Target, an XRE-family helix-turn-helix transcriptional regulator from Flavobacterium: MAVNINNNIKNIRELKNYTQEYVADRLGMTQAGYSKIEKGISKVSLKKLEEIAAVLEVSIQNIIQFESEQYFEKRTKENVSTKSIDYSICQLLKDKIMLLEKLQHKMDLELKTYRDRFGML

Starting binder, a 72-residue minibinder: SSLLERVRELEKNFYLASLELIYYQSTDEELEENFRRLLRYVKRDSDEETYEVLKREARRAIRIRRARRAAQ

Predicted structure:
């Protein structure tokens, strides 16, 4: 079962004692819009995740691994096993890579046509 | 390298390819405006290093266009 990255964002914000209003303001969005991100209602792009990580003063890796590092350390005595890595964020990155590689290939083909006609820039 | 680093690399390459396409597809009159529009998106959506790379390449492309025009 995939780890809920949106819930990790919420937990980190709460640990830092930041309000949703504060984070939303730093991101240039409404508090309601930000709340939808934490609830998993709104899709989180890679760019938006980078912006959220910056506001929360953590790395993206901290957000992805939140439960295995900070939360797990706090629960170690209860024999809590580490869950599988967060497949949703990993899958988002892999999907983005696949899309970008397809776009790069298409653009390289178009650029070859121009370069053959007009010479290298 | 991490998945995130790979994404960032591919995004930079996408922007550089976009700049080169804009160069070929723009008239002399449109070129600087089209580059300004691209650079605005890059500045908003990417890191400072990527923005500086794109800005430098846009300036180089403009110099090349001007040199080719002057030689005609």
């Amino acid at each position: 079962m995939a780890v809920n990255i949106n819930n990790n964002i919420k937990n980190i914000r709460e640990l830092k004692n930041y309000t949703q209003e504060y984070v939303a303001d730093r991101l240039g969005m409404t508090q309601a819009g930000y709340s939808k991100i934490e609830k998993g209602i709104s899709k989180v792009s890679l760019k938006k995740l980078e912006e959220i990580a910056a506001v929360l003063e953590v790395s993206i890796q901290n957000i992805i691994q939140f439960e295995s590092e900070q939360y797990f350390e706090k629960r170690t005595k209860e024999n809590v096993s580490t869950k599988s890595i967060d497949y949703s964020i990993c899958q988002l990155l892999k999907d983005k890579i696949m899309l970008l590689e397809k776009l790069q290939h298409k653009m390289d083909l178009e650029l070859k046509t121009y370069r053959d006609r007009f010479g290298m820039l | 390298s991490s998945l995130l680093e790979r994404v960032r690399e591919l995004e930079k390459n996408f922007y550089l390819a976009s700049l080169e396409l804009i160069y070929y597809q723009s008239t002399d009159e449109e070129l600087e405006e089209n580059f300004r529009r691209l650079l605005r998106y890059v500045k908003r959506d990417s890191d400072e290093e990527t923005y500086e790379v794109l800005k430098r390449e846009a300036r180089r492309a403009i110099r090349i266009r001007r040199a080719r025009r002057a030689a005609q």

The site is mainly a long target helix, where L93, I97, L100, M107, L111 and Y114 form a hydrophobic track bordered by charged residues. The binder's first helix lies along it, and its third reaches the target's C-terminal tail. Every structure and outcome here reflects how a predictive model sees the interface, and none comes from an experiment. Edits are always to the binder, and each mutant is built from and compared with the running best.

The first mutant is D45->R/R68->K. D45, on the second helix, has no lasting contact, while R68 hydrogen-bonds to the backbone of target M120. Predicted affinity rises, and this becomes the running best. K68 gives up that bond, and R45 grazes target E14 and T19. The binder repositions, bringing its L4 against target F66 and its R8 into a hydrogen bond with target N11 and a salt bridge with target E14. Replacing a negative charge with a positive one near that glutamate plausibly helps, though the two edits are not separated here.

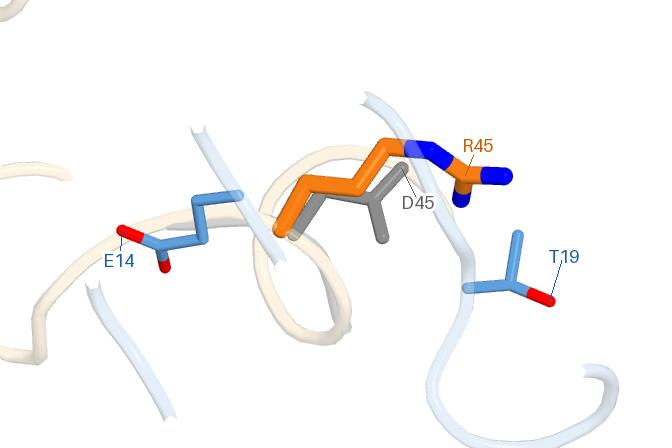
D45->R near target E14 and T19, with the old binder laid onto the new pose, the old side chain gray, the new one orange and target residues blue. Here and below, any dashes link polar atoms that lie close in one sampled model; some don't hold up in repeat predictions, and the text doesn't count them.

Next comes S1->T/L19->N. S1 only brushes target E69, and L19 does the same to target L121. The calculation strongly disfavors the pair, and the model cannot place the binder reliably. Such slight contacts do not explain this. Asparagine is a poorer helix former than leucine, so the first helix may suffer.

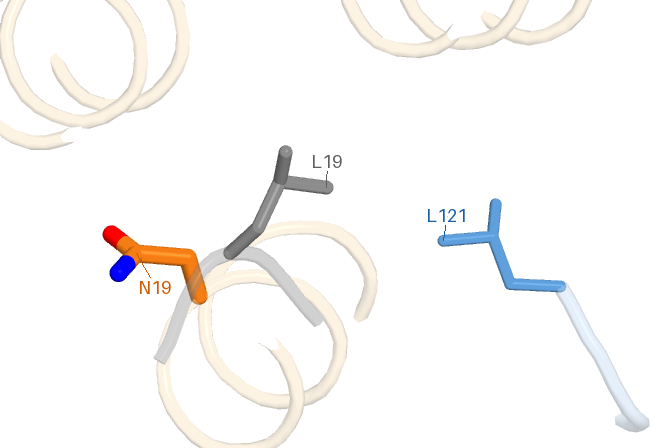
L19->N beside target L121, with the mutant laid onto the earlier pose.

L3->I/Y23->F/Q25->L edits both ends of the first helix. L3 sits among target E69, L93, K94 and I97, Y23 rests on target L121, and Q25 hydrogen-bonds to target E110 and Y114. The modelled interaction gets much weaker. F23 keeps its contact, but I3 retains only L93, and L25 touches Y114 with no means of hydrogen-bonding. Isoleucine branches close to the backbone and may fit this hollow less well than leucine, although the blame could be shared.

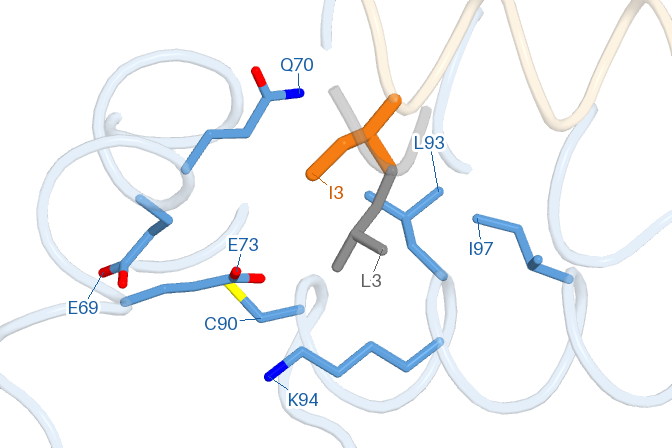
L3->I among target E69, Q70, C90, L93, K94 and I97.

In E20->R/Q25->Y/S46->D, the old E20 forms a salt bridge with target R115 and lies against L111 and L121. Q25 bonds to target E110 and Y114, and the loop residue S46 skims target K10 and E14. Predicted affinity falls sharply, and no dependable bound structure emerges. Repulsion is a reasonable suspect, since R20 would face the target's R115 and D46 would lie near its E14. The bulk of Y25 could also matter.

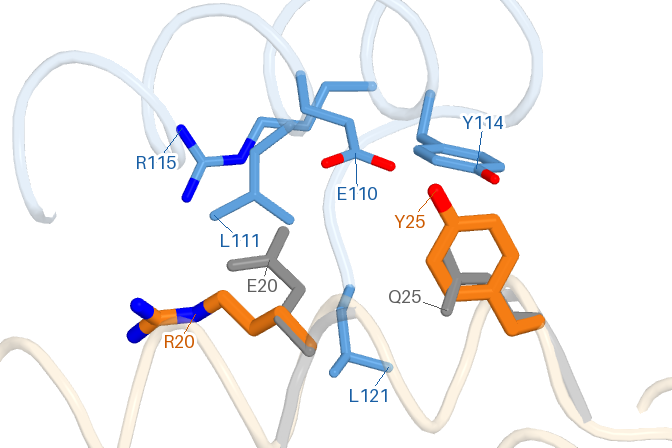
Q25->Y and E20->R near target E110, Y114 and R115, with the mutant laid onto the earlier pose.

Y24->K replaces a ring that contacts target L111, Y114, R115 and F118 and hydrogen-bonds to the backbone of G119. The calculation is essentially indifferent, so the running best stands. K24 keeps only Y114, and binder Q25 loses its contacts. Elsewhere, binder E11 and R45 engage target N17, and binder R44 meets target T19. These gains may offset the losses, or the ring may contribute less than its footprint suggests.

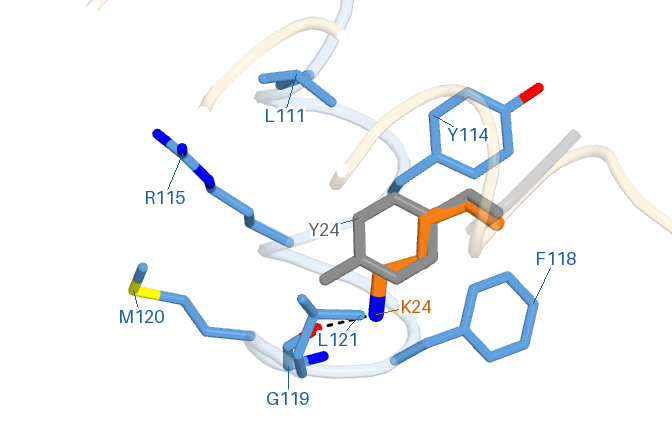
Y24->K beside target L111, Y114, R115, F118 and G119.

R8->M/L21->F/R45->E touches separate parts of the site. R8 bonds to target N11 and E14, L21 nestles against target E110, L111 and Y114, and R45 lies at the edge of target E14 and T19. This mutant is disfavored by the calculation. The binder shifts, leaving M8 and E45 with only glancing contacts near the target's N-terminus, while F21 keeps L111 and Y114. Binder L4 leaves target F66, and binder E11 loses its salt bridge to target K96. Removing positive charge around target E14 is a likely cause, but the larger ring at 21 cannot be excluded.

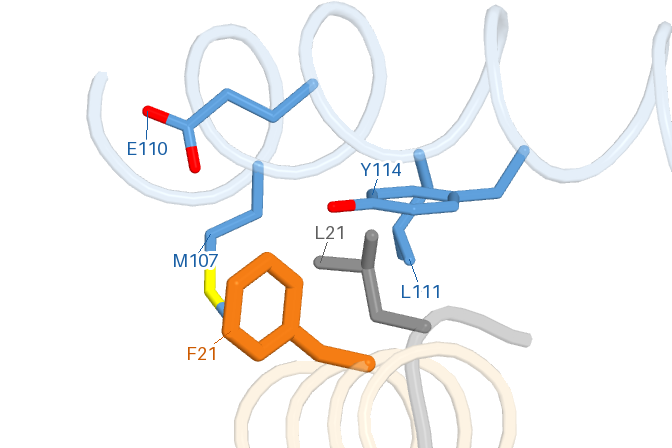
L21->F against target M107, E110, L111 and Y114.

The next mutant is F14->P/A17->S/F35->L. F14 covers target L103 and M107, A17 also meets M107, and F35 makes no persistent target contact. The modelled interaction weakens greatly, and the binder's placement becomes uncertain. Proline lacks the backbone NH that a helix needs, so it probably distorts the main binding helix as well as removing a hydrophobic ring. The other edits may add to the damage.

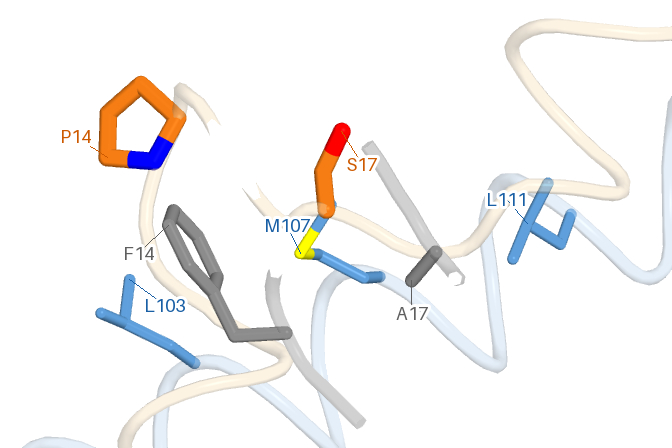
F14->P and A17->S near target L103, M107 and L111, with the mutant laid onto the earlier pose.

R40->E/R45->A changes the second helix, where R40 has no stable contact and R45 lightly touches target E14 and T19. Predicted affinity falls. Neither new residue holds the target, and the binder moves, losing the contact of its L4 with target F66 and the bonds of its R8 to target N11 and E14. These are the contacts that arrived with R45, suggesting that positive charge here helps orient the binder.

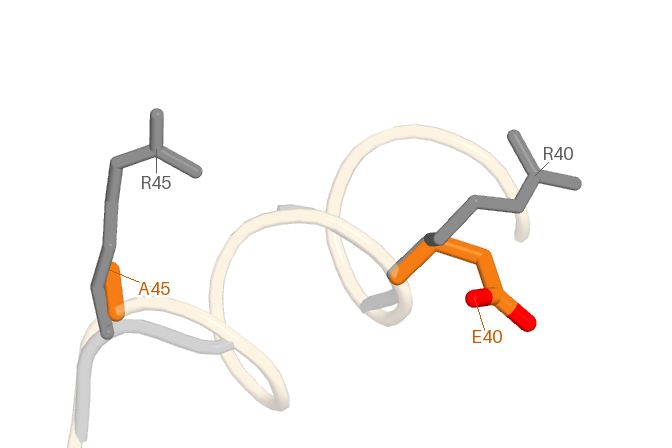
R45->A and R40->E, with the old binder laid onto the new pose and no target residue close enough to draw.

E20->D shortens the acid that pairs with target R115 and leans on L111 and L121. The prediction hardly moves, and the edit is not kept. D20 loses L121 but preserves L111 and the salt bridge. Charge seems to matter more than length here, which also fits the earlier mutant containing R20.

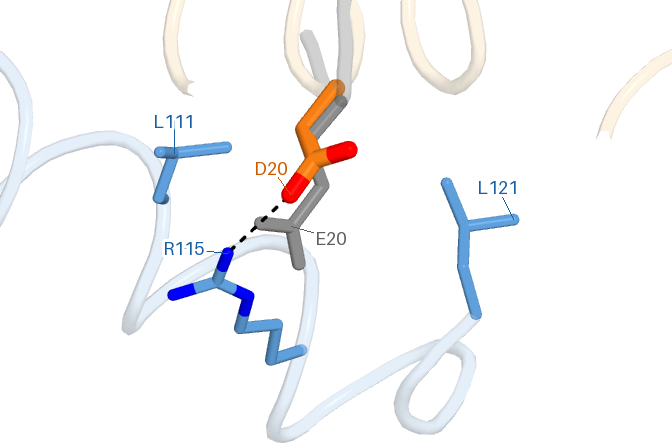
E20->D with target L111, R115 and L121.

In L4->A/R60->I, the old L4 lies against target L15 and F66, and R60 hydrogen-bonds to the backbone of target L121. The calculation disfavors this heavily. A4 only just reaches target L93, I60 makes no sustained contact, and binder R8 loses its bonds. Alanine is probably too small to fill the leucine's space, and isoleucine cannot replace arginine's hydrogen bond. Either loss could be costly.

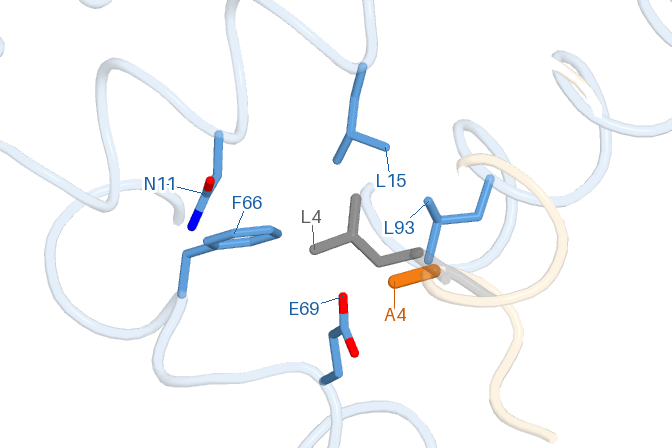
L4->A near target N11, L15, F66 and L93.

L4->M/Q25->M replaces the same leucine, next to target L15 and F66, and the glutamine bonded to target E110 and Y114. Predicted affinity drops steeply. M4 trades L15 for target N11 and L93 while keeping F66, and M25 touches Y114 without hydrogen bonds. Since Y24->K shed those bonds at no net cost, their loss may not be the whole explanation. Flexible methionine might fill the space at 4 less well than leucine.

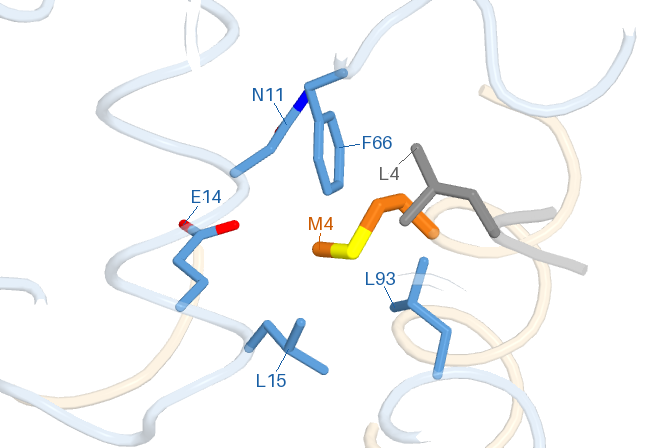
L4->M among target N11, L15, F66 and L93.

S1->T/L10->K/Y24->R comes next. S1 is loosely beside target E69, L10 contacts target I97, L100 and E101, and Y24 spans target L111, Y114, R115 and F118 while bonding to G119. The modelled interaction gets stronger, and all three edits enter the running best. K10 keeps the leucine's contacts and adds a salt bridge to E101, as suits a hydrocarbon stem with a charged tip. R24 retains Y114 and the G119 bond, while binder Q25 again loses its hydrogen bonds. T1 has no firm contact, but binder S2 now engages target Q70 and Y71. The salt bridge is an attractive explanation, though no mutant isolates it. Tolerance of T1 here also points toward L19->N as the earlier problem.

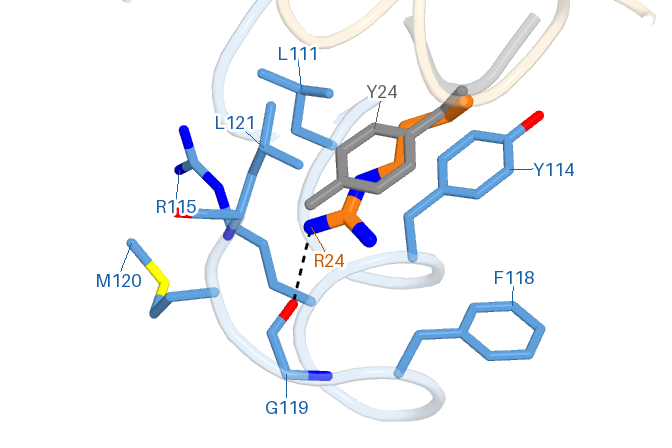
Y24->R beside target Y114, F118 and G119.

In V7->Y/R24->I/S46->N, V7 starts against target L93, K96 and I97, R24 holds target Y114 and G119, and S46 brushes target E14. The result is a much weaker modelled interaction. Y7 reaches further, to target L15 and L100, but binder E11 loses target N17 and L100. I24 gives up the G119 bond, and N46 changes little. The tyrosine may crowd its neighbors, so a wider footprint need not mean a better fit.

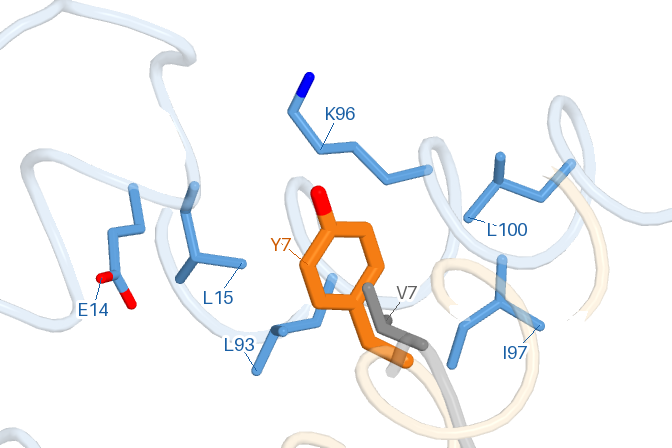
V7->Y among target L15, L93, K96, I97 and L100.

L3->S/R8->K/K10->P alters three well-connected residues. L3 contacts target Q70, C90, L93 and K94, R8 bonds to target N11 and E14, and K10 lies over target I97 and L100 while pairing with E101. Predicted affinity plunges, with no trustworthy placement of the binder. K8 preserves the charge, so the likelier causes are a small polar serine in a hydrophobic hollow and another proline inside the helix.

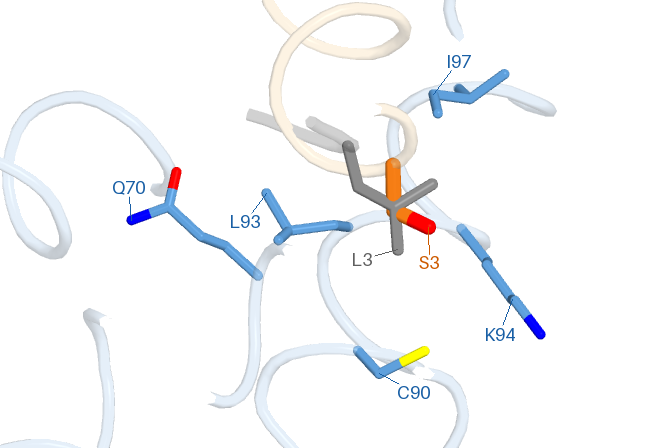
L3->S near target Q70, C90, L93, K94 and I97, with the mutant laid onto the earlier pose.

D47->P edits a loop residue that only grazes target E14. It is favored by the calculation and joins the running best. P47 now rests against E14. The edit removes a negative charge near that glutamate and may stiffen the loop, where proline is easier to accommodate than in mid-helix.

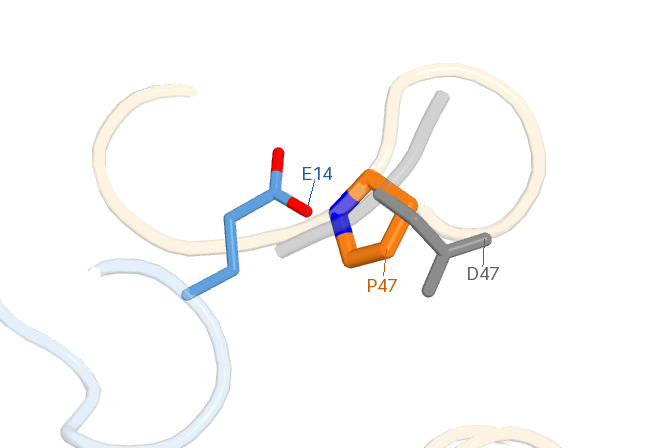
D47->P beside target E14.

R45->D restores the starting residue in place of an arginine that now lies against target N17 and T19. The modelled interaction weakens markedly. D45 only skirts target R13, E14, Y18 and T19. Binder E11 loses target N17, binder R44 loses target T19, and binder S2 sits less closely against target Q70. This single edit shows that the calculation prefers arginine here, probably for its reach and charge, in line with the mutants carrying E45 and A45.

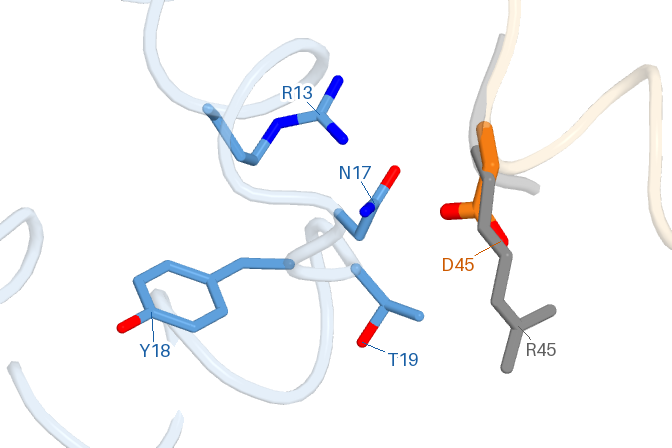
R45->D near target R13, N17, Y18 and T19.

The best design overall carries S1->T/L10->K/Y24->R/D45->R/D47->P/R68->K. The calculation favors it far above the start and models its interface with confidence.

Final binder: TSLLERVREKEKNFYLASLELIYRQSTDEELEENFRRLLRYVKRRSPEETYEVLKREARRAIRIRRAKRAAQ

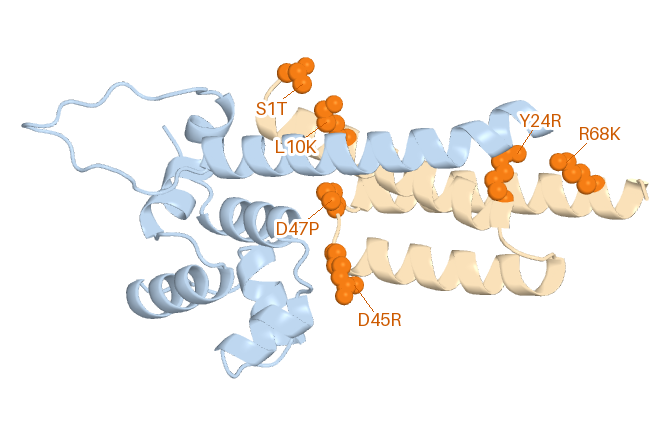
The final complex, with the target pale blue, the binder pale orange and side chains that differ from the start as orange spheres.

Against this target, the predictions favor an unbroken first helix with well-fitted hydrophobic side chains: leucines at 3 and 4 by target L93 and F66, a compact valine at 7, and F14, A17 and L21 along target L103 to Y114. Evidence for these comes from combined edits, so individual preferences remain tentative. Complementary charges border them, with binder R8 facing target E14, K10 facing E101, E11 facing K96, and either acid at 20 facing R115. Position 24 tolerates a long basic side chain, and binder R60 bonds to the target's tail.

The clearest preferences are arginine at 45 and proline in the loop at 47, each over aspartate, near target E14 to T19. The predictions argue against acids in that region and, less directly, against proline within the first helix, asparagine at 19, positive charge at 20, and reshaping the side chains at 3, 4 and 7.